# Substitutions in a nanobody directed at an XRE family transcriptional regulator

The nanobody covers a surface of helices and connecting loops on an XRE family transcriptional regulator from Haliangium ochraceum. This surface is largely hydrophobic, with exposed backbone groups and two charged side chains, an arginine and an aspartate.

Target sequence: MSRELATTIGNAVRDGRKAFGLTQEQAAERLDICVDYYGRVERGIAIPSVSMLRRLAVAFGLDGNVLLGLSDADLDTSA

Starting nanobody sequence: QVQLQESGGGLVQAGGSLRLSCAASGNTYKISVIGWYRQAPGKEREFVAAIFWDGGTNYADSVKGRFTISRDNAKNTVYLQMNSLKPEDTAVYYCASGAGRYWGQGTQVTVSS

The two are predicted to dock like this:
């Protein structure tokens, strides 16, 4: 469970970085974290805290559902 | 959920300028980073420029020094000022967010020699 989630988060973060032409060093600098930790997040080795996950989403404009591995098949229950 | 609409494209002589606009709507964090991309006929889509939440920017080497990306947060609009245009800049220009998940329809820029 945590490994699958960590991989999902890592892949989404990596895609976000690459979409905007950043190296890992540049992304880590923008987030004010060390590049080694950033790289572990991308590789699915480290799971960011909730606070860090929010910062990653803002930094790359990522959909929170994508980061958490929640599919569009999780239908809106309000309607 | 996120909608992006480009405008400002057109035909311009080499050496000229154009300013593209990307009007964005959606959740603030989903449009916190906006990038411009372009695709010329028969070529792969390529990164042009990005602007981040903190106002930082990144540019492809091919446009650095000629293009400037900026944002008006009050209007939720991102601009790409394109100066010293070359025929090689001819392409459909797209704005995108969500690490390429959300794309506009594109605007044509044609630079004649």
């Amino acid at each position: 469970m945590s490994r699958e989630l960590a991989t999902t988060i890592g892949n989404a973060v990596r895609d976000g970085r690459k979409a905007f032409g950043l190296t890992q060093e540049q992304a880590a600098e923008r987030l004010d974290i060390c590049v080694d930790y950033y790289g572990r997040v991308e590789r699915g080795i480290a799971i960011p805290s909730v606070s860090m996950l929010r910062r990653l989403a803002v930094a790359f404009g990522l959909d929170g559902n994508v980061l958490l591995g929640l599919s569009d098949a999780d239908l809106d229950t309000s309607a | 959920q996120v909608q992006l609409q480009e405008s400002g494209g057109g035909l311009v002589q080499a050496g000229g300028s154009l300013r593209l606009s990307c009007a964005a709507s959606g959740n603030t964090y989903k449009i916190s980073v906006i990038g411009w991309y372009r695709q010329a006929p028969g070529k792969e889509r390529e990164f042009v420029a990005a602007i981040f939440w903190d106002g930082g920017t990144n540019y492809a080497d091919s446009v650095k020094g000629r293009f400037t990306i900026s944002r008006d947060n009050a209007k939720n609009t991102v601009y790409l000022q394109m100066n010293s245009l070359k025929p090689e800049d001819t392409a459909v220009y797209y704005c995108a967010s969500g690490a390429g998940r959300y794309w506009g329809q594109g605007t044509q820029v044609t630079v004649s020699s």

All structures and binding outcomes described here are computed, not measured. Numbering is sequential along each chain and follows no antibody scheme.

In the starting complex, binder Val33, Phe47, Ala50 and Phe52 surround target Phe20. Binder Asp54 pairs with target Arg30, while binder Tyr29, Lys30 and Tyr102 meet target Asp63. Each variant is made from and compared with the parent, the best design up to that point.

## Arginine in place of Gly98

Our model suggests that arginine in place of Gly98 leaves recognition of the target about the same. The backbone hydrogen bond between this CDR3 position and target Gly61 gives way to a packing contact. Binder Arg101 gains a salt bridge to target Asp63 as binder Lys30 loses its own, and binder Tyr29 loses its packing against target Leu62. These changes may roughly cancel, and the parent is kept.

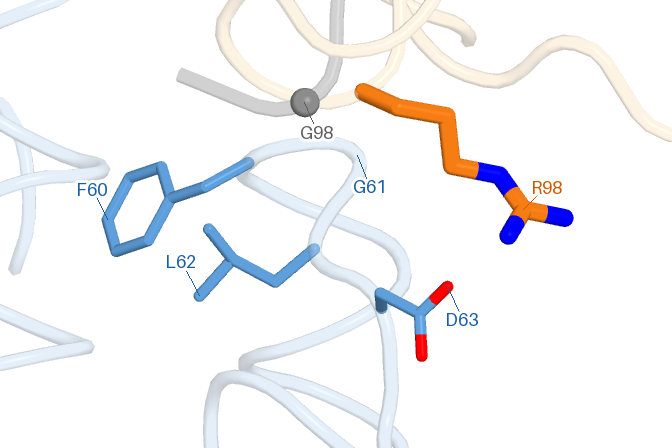
Arginine (orange) in place of binder Gly98 (gray), with target Phe60, Gly61, Leu62 and Asp63 in blue. These views use one predicted model apiece and draw its polar contacts as dashes; some don't hold up in repeat predictions, and the text doesn't count them.

## Leucine in place of Lys30 and valine in place of Arg101

Applied to this binder, leucine in place of Lys30 with valine in place of Arg101 is predicted to benefit binding. In CDR1, leucine still touches target Asp63 but cannot form the lysine's salt bridge. In CDR3, valine gives up the arginine's contact with target Val66. Binder Tyr29 gains a hydrogen bond to the backbone of target Leu62, while binder Ser32 loses one to that of target Val58.

The contacts do not readily explain the gain, and neither substitution can be credited alone. Both are carried forward.

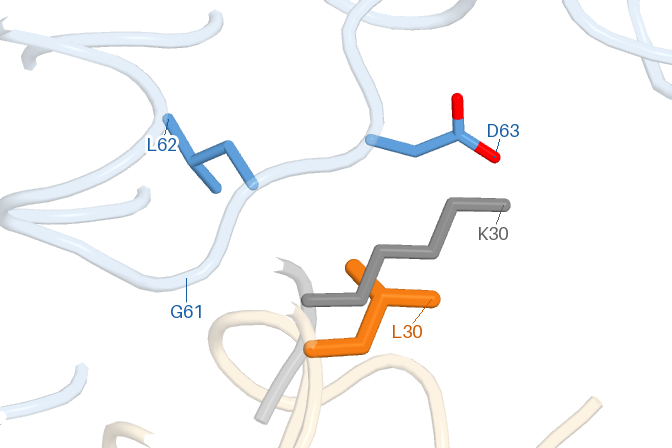
Leucine in place of binder Lys30, with target Gly61, Leu62 and Asp63.

## Isoleucine in place of Phe52

The predicted effect of isoleucine in place of Phe52 is that binding gets weaker. The parent's CDR2 ring lies against target Phe20, Leu22 and Arg30, whereas the variant cannot be placed reliably on the target. Isoleucine is also hydrophobic, so the broad, flat shape of the ring probably matters. Phe52 stays.

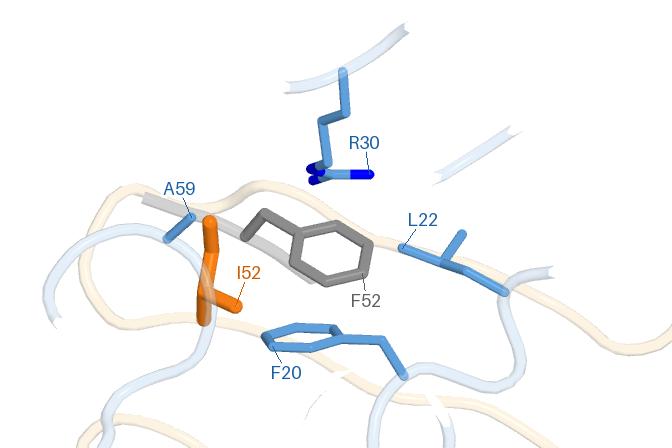
Isoleucine in place of binder Phe52, with target Phe20, Leu22, Arg30 and Ala59.

## Tryptophan in place of Ala99

With tryptophan in place of Ala99, the computed affinity moves downward. This CDR3 alanine only grazes a patch that includes target Gly16, Phe20, Phe60 and Leu62. No dependable arrangement emerges for the variant, possibly because the gap is too shallow for an indole ring. The parent is retained.

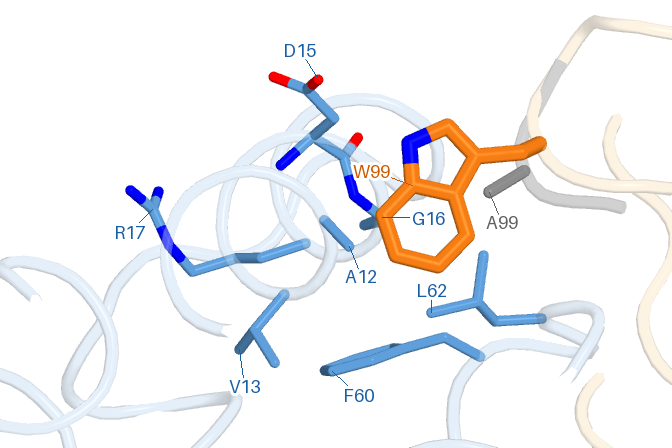
Tryptophan in place of binder Ala99, with target residues including Gly16, Phe60 and Leu62.

## Valine in place of Ala50

Our model suggests that valine in place of Ala50 enhances recognition of the target. Both side chains reach from CDR2 to target Phe20, and the two additional carbons of valine plausibly fill the space beside that ring more completely. Binder Ala99 now also settles against target Phe20, although binder Tyr29 no longer rests on target Leu62. This variant becomes the parent.

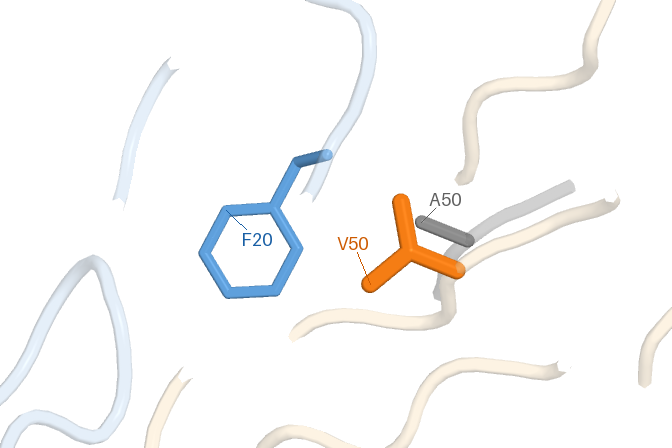
Valine in place of binder Ala50, with target Phe20.

## Tyrosine in place of Asp54 and aspartate in place of Gly56

Tyrosine in place of Asp54 with aspartate in place of Gly56 is predicted to be strongly detrimental to binding. Position 54 loses its salt bridge to target Arg30, and the tyrosine finds no lasting contact. The new Asp56 pairs with that arginine instead, so merely having the bridge somewhere in CDR2 appears insufficient. Its geometry, the added tyrosine or the loss of a flexible glycine could each be responsible. Neither substitution is kept.

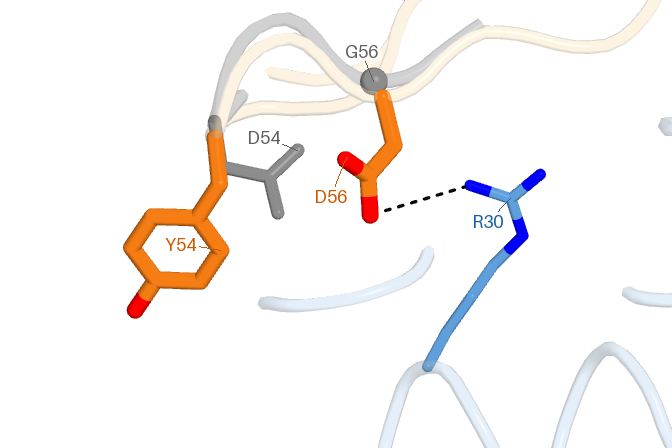
Aspartate in place of binder Gly56 and tyrosine in place of binder Asp54, with target Arg30.

## Valine in place of Ala99

The expected effect of valine in place of Ala99 is weaker binding. Alanine contacts target Phe20, and valine adds target Gly16 and Leu62, so lost contact does not explain the result. A branched side chain may crowd the target helix or strain CDR3. The parent keeps alanine.

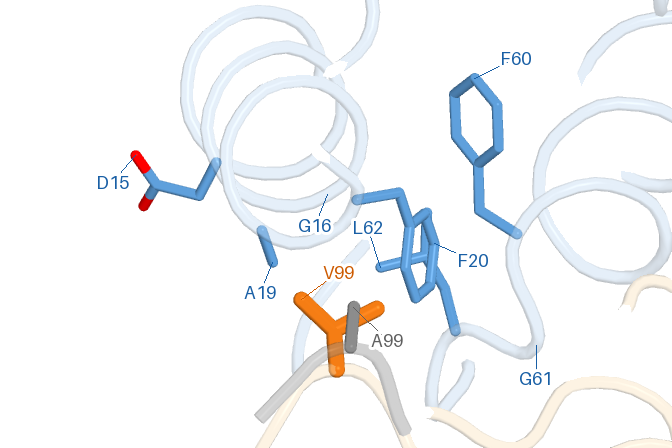
Valine in place of binder Ala99, with target residues including Gly16, Phe20 and Leu62.

## Methionine in place of Val50 and aspartate in place of Phe52

With methionine in place of Val50 and aspartate in place of Phe52, the modelled affinity drops sharply. Both parent residues touch target Phe20, and the phenylalanine also meets target Arg30 and Phe60. The variant has no well-defined binding position. Burying a carboxylate in this nonpolar patch is probably costly despite the nearby arginine, and methionine may be too long, but the two effects cannot be separated. The parent stands.

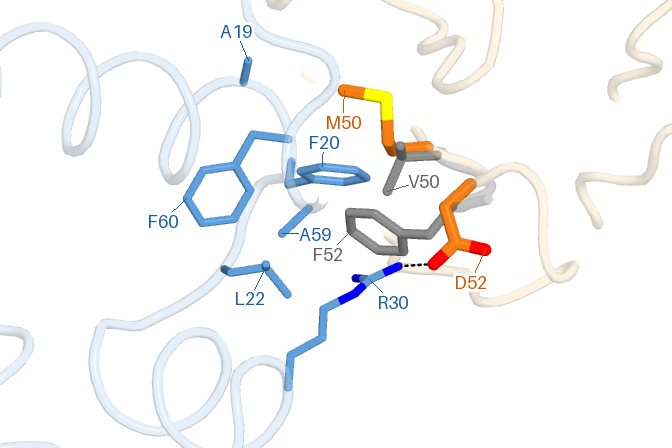
Aspartate in place of binder Phe52 and methionine in place of binder Val50, with target residues including Phe20, Leu22, Arg30 and Phe60.

## Arginine in place of Trp53

Our model suggests that arginine in place of Trp53 improves recognition of the target. In the parent, this CDR2 tryptophan only skims target Val58 and Ala59. Arginine lies firmly against that valine, and binder Tyr29 regains its packing with target Leu62. No new salt bridge appears, so the benefit may come from a flexible chain fitting where a rigid ring does not. Arg53 is carried forward.

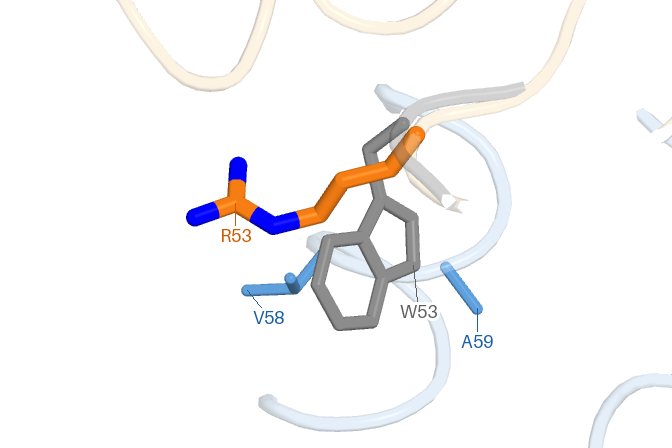
Arginine in place of binder Trp53, with target Val58 and Ala59.

## Isoleucine in place of Phe52, alongside Val50 and Arg53

Applied to the current parent, isoleucine in place of Phe52 is predicted to be highly detrimental to binding. The ring now contacts target Phe20, Leu22, Arg30 and Phe60, and without it the placement of the binder is again uncertain. The neighbouring substitutions do not appear to relieve the need for phenylalanine, which is retained.

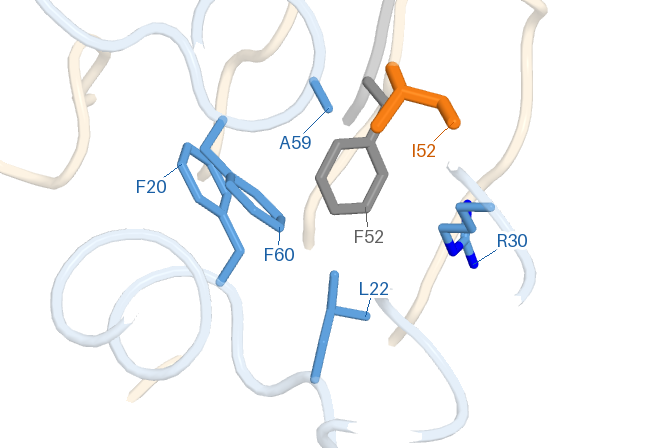
Isoleucine in place of binder Phe52, with target Phe20, Leu22, Arg30, Ala59 and Phe60.

## Phenylalanine in place of Gly56 and arginine in place of Tyr102

The predicted effect of phenylalanine in place of Gly56 with arginine in place of Tyr102 is much weaker binding. In the parent, the glycine brushes target Arg30, while the tyrosine lies against target Asp63 and hydrogen bonds to it. The variant yields no trustworthy complex. Added bulk in CDR2, loss of the tyrosine's interactions or both could account for this, and the pair is discarded.

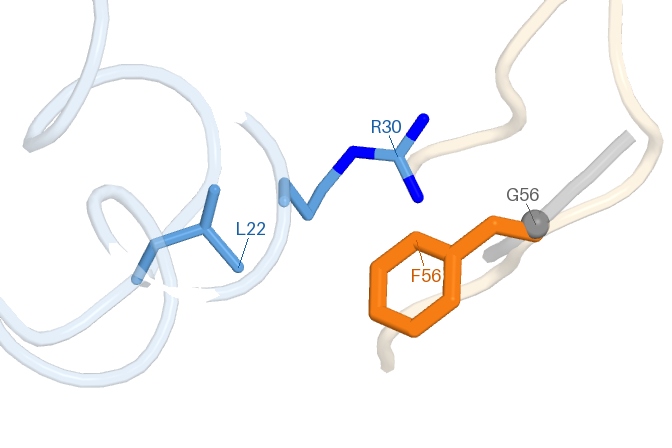
Phenylalanine in place of binder Gly56, with target Leu22 and Arg30.

## Leucine in place of Ala99

With leucine in place of Ala99, the computed affinity falls steeply. Leucine reaches target Asp15, Gly16 and Leu62 but loses the alanine's contact with target Phe20. Binder Tyr29 gains contact with target Val58 and loses a hydrogen bond to the backbone of target Gly64. The larger side chain seems to shift the surrounding interface, and it is not adopted.

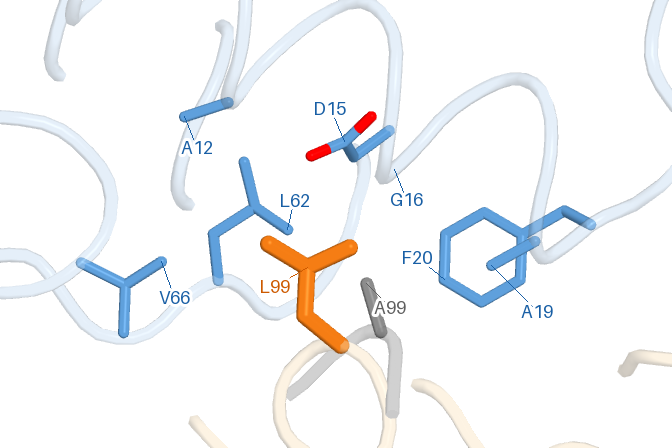
Leucine in place of binder Ala99, with target residues including Asp15, Gly16, Phe20 and Leu62.

## Glutamate in place of Asp54 and valine in place of Asn58

Our model suggests that glutamate in place of Asp54 with valine in place of Asn58 severely hinders recognition of the target. The parent's aspartate pairs with target Arg30, and its asparagine touches target Leu22 and hydrogen bonds to the backbone of target Phe20 and Gly21. The variant's contacts cannot be assigned with confidence. A valine side chain cannot form such hydrogen bonds, and glutamate holds its charge farther out, so either may contribute. The parent is unchanged.

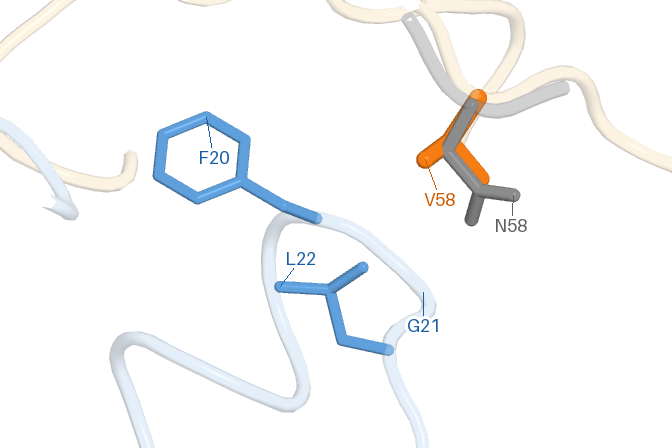
Valine in place of binder Asn58, with target Phe20, Gly21 and Leu22.

## Asparagine in place of Asp54

Asparagine in place of Asp54 is predicted to be detrimental to binding. The salt bridge to target Arg30 fades to a marginal contact, although the backbone of binder Thr57 gains a hydrogen bond to that arginine. Because asparagine has nearly the shape of aspartate, the loss points to the negative charge as the useful feature. Asp54 remains.

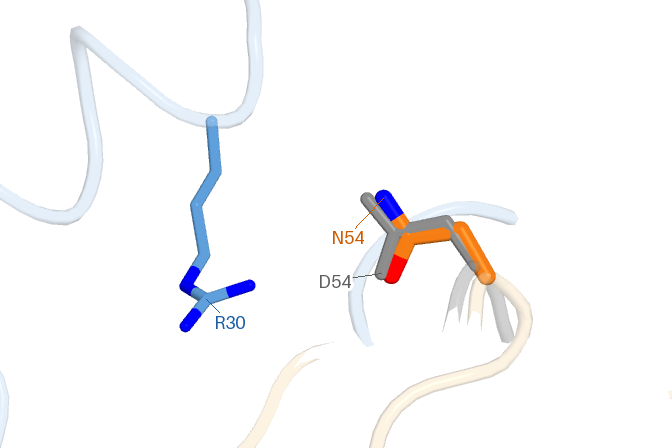
Asparagine in place of binder Asp54, with target Arg30.

## Tryptophan in place of Arg53 and serine in place of Ala99

The expected effect of tryptophan in place of Arg53 with serine in place of Ala99 is that binding gets far weaker. Position 53 trades contact with target Val58 for target Ala59, and serine only skims target Phe20 and its surroundings. The return to tryptophan undoes an earlier gain, and a hydroxyl in a nonpolar patch may add to the cost. Neither substitution is carried forward.

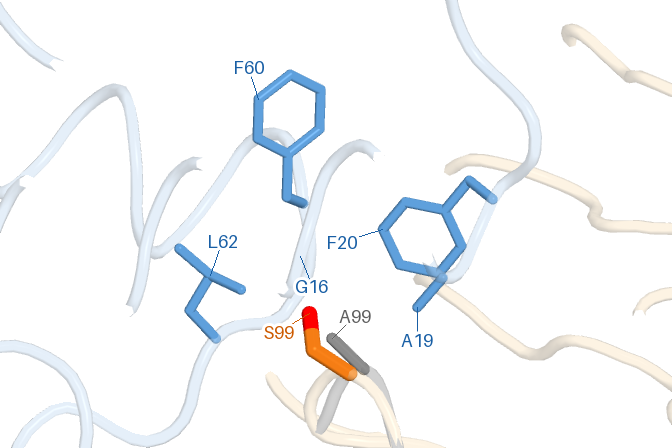
Serine in place of binder Ala99, with target Gly16, Ala19, Phe20, Phe60 and Leu62.

## Asparagine in place of Phe52

With asparagine in place of Phe52, the predicted affinity moves far downward. The ring that spans target Phe20, Leu22, Arg30 and Phe60 is removed, and no convincing bound arrangement is found. A small polar amide is presumably unable to cover this mostly hydrophobic surface. The parent is kept.

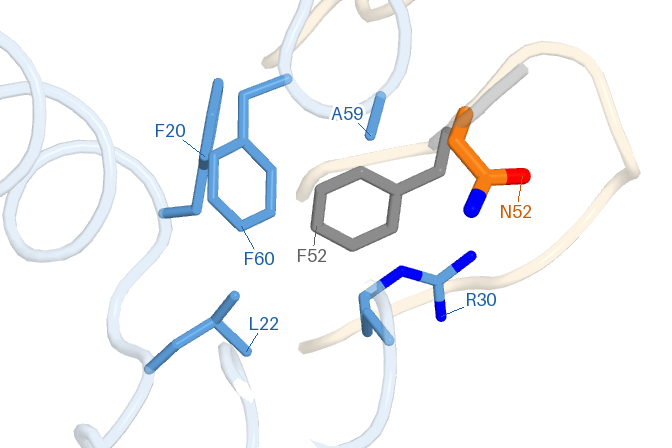
Asparagine in place of binder Phe52, laid onto the parent's pose, with target Phe20, Leu22, Arg30, Ala59 and Phe60.

## The resulting design

The best design has leucine in place of Lys30, valine in place of Ala50, arginine in place of Trp53 and valine in place of Arg101. It is predicted to bind far better than the starting nanobody, with moderate confidence in the modelled interface.

Final sequence: QVQLQESGGGLVQAGGSLRLSCAASGNTYLISVIGWYRQAPGKEREFVAVIFRDGGTNYADSVKGRFTISRDNAKNTVYLQMNSLKPEDTAVYYCASGAGVYWGQGTQVTVSS

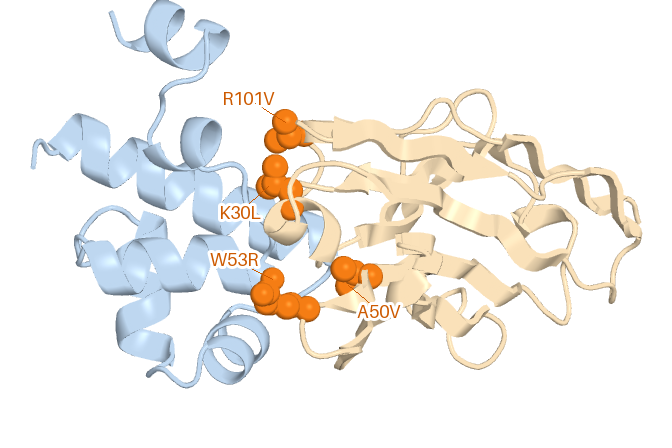
The whole final complex, with the target in pale blue, the binder in pale orange and the side chains that differ from the start as orange spheres.

## What this target wants from a binder

The predictions favor a close hydrophobic fit around target Phe20, supplied by binder Val33, Phe47, Val50, Phe52 and Ala99. Binder position 50 prefers valine to alanine, position 52 prefers its aromatic ring, and position 99 does best with alanine. Beside target Val58, arginine serves binder position 53 better than tryptophan.

Polar contacts surround this core. Binder Asp54 offers a negative charge to target Arg30, and binder Tyr102 hydrogen bonds to target Asp63, where a salt bridge appears dispensable. Binder Tyr29, Tyr37, Asn58 and Gly98 hydrogen bond to the target backbone, although none of these bonds is individually shown to be necessary. Leucine and valine at binder positions 30 and 101 are supported only as a pair.

In the binder, the predictions argue against replacing the ring at position 52 with an aliphatic or polar side chain, removing the charge at position 54, or enlarging position 99, even when doing so adds contacts. They also favor keeping Gly56, Asn58 and Tyr102, with less certainty because these are changed only in combination with other residues.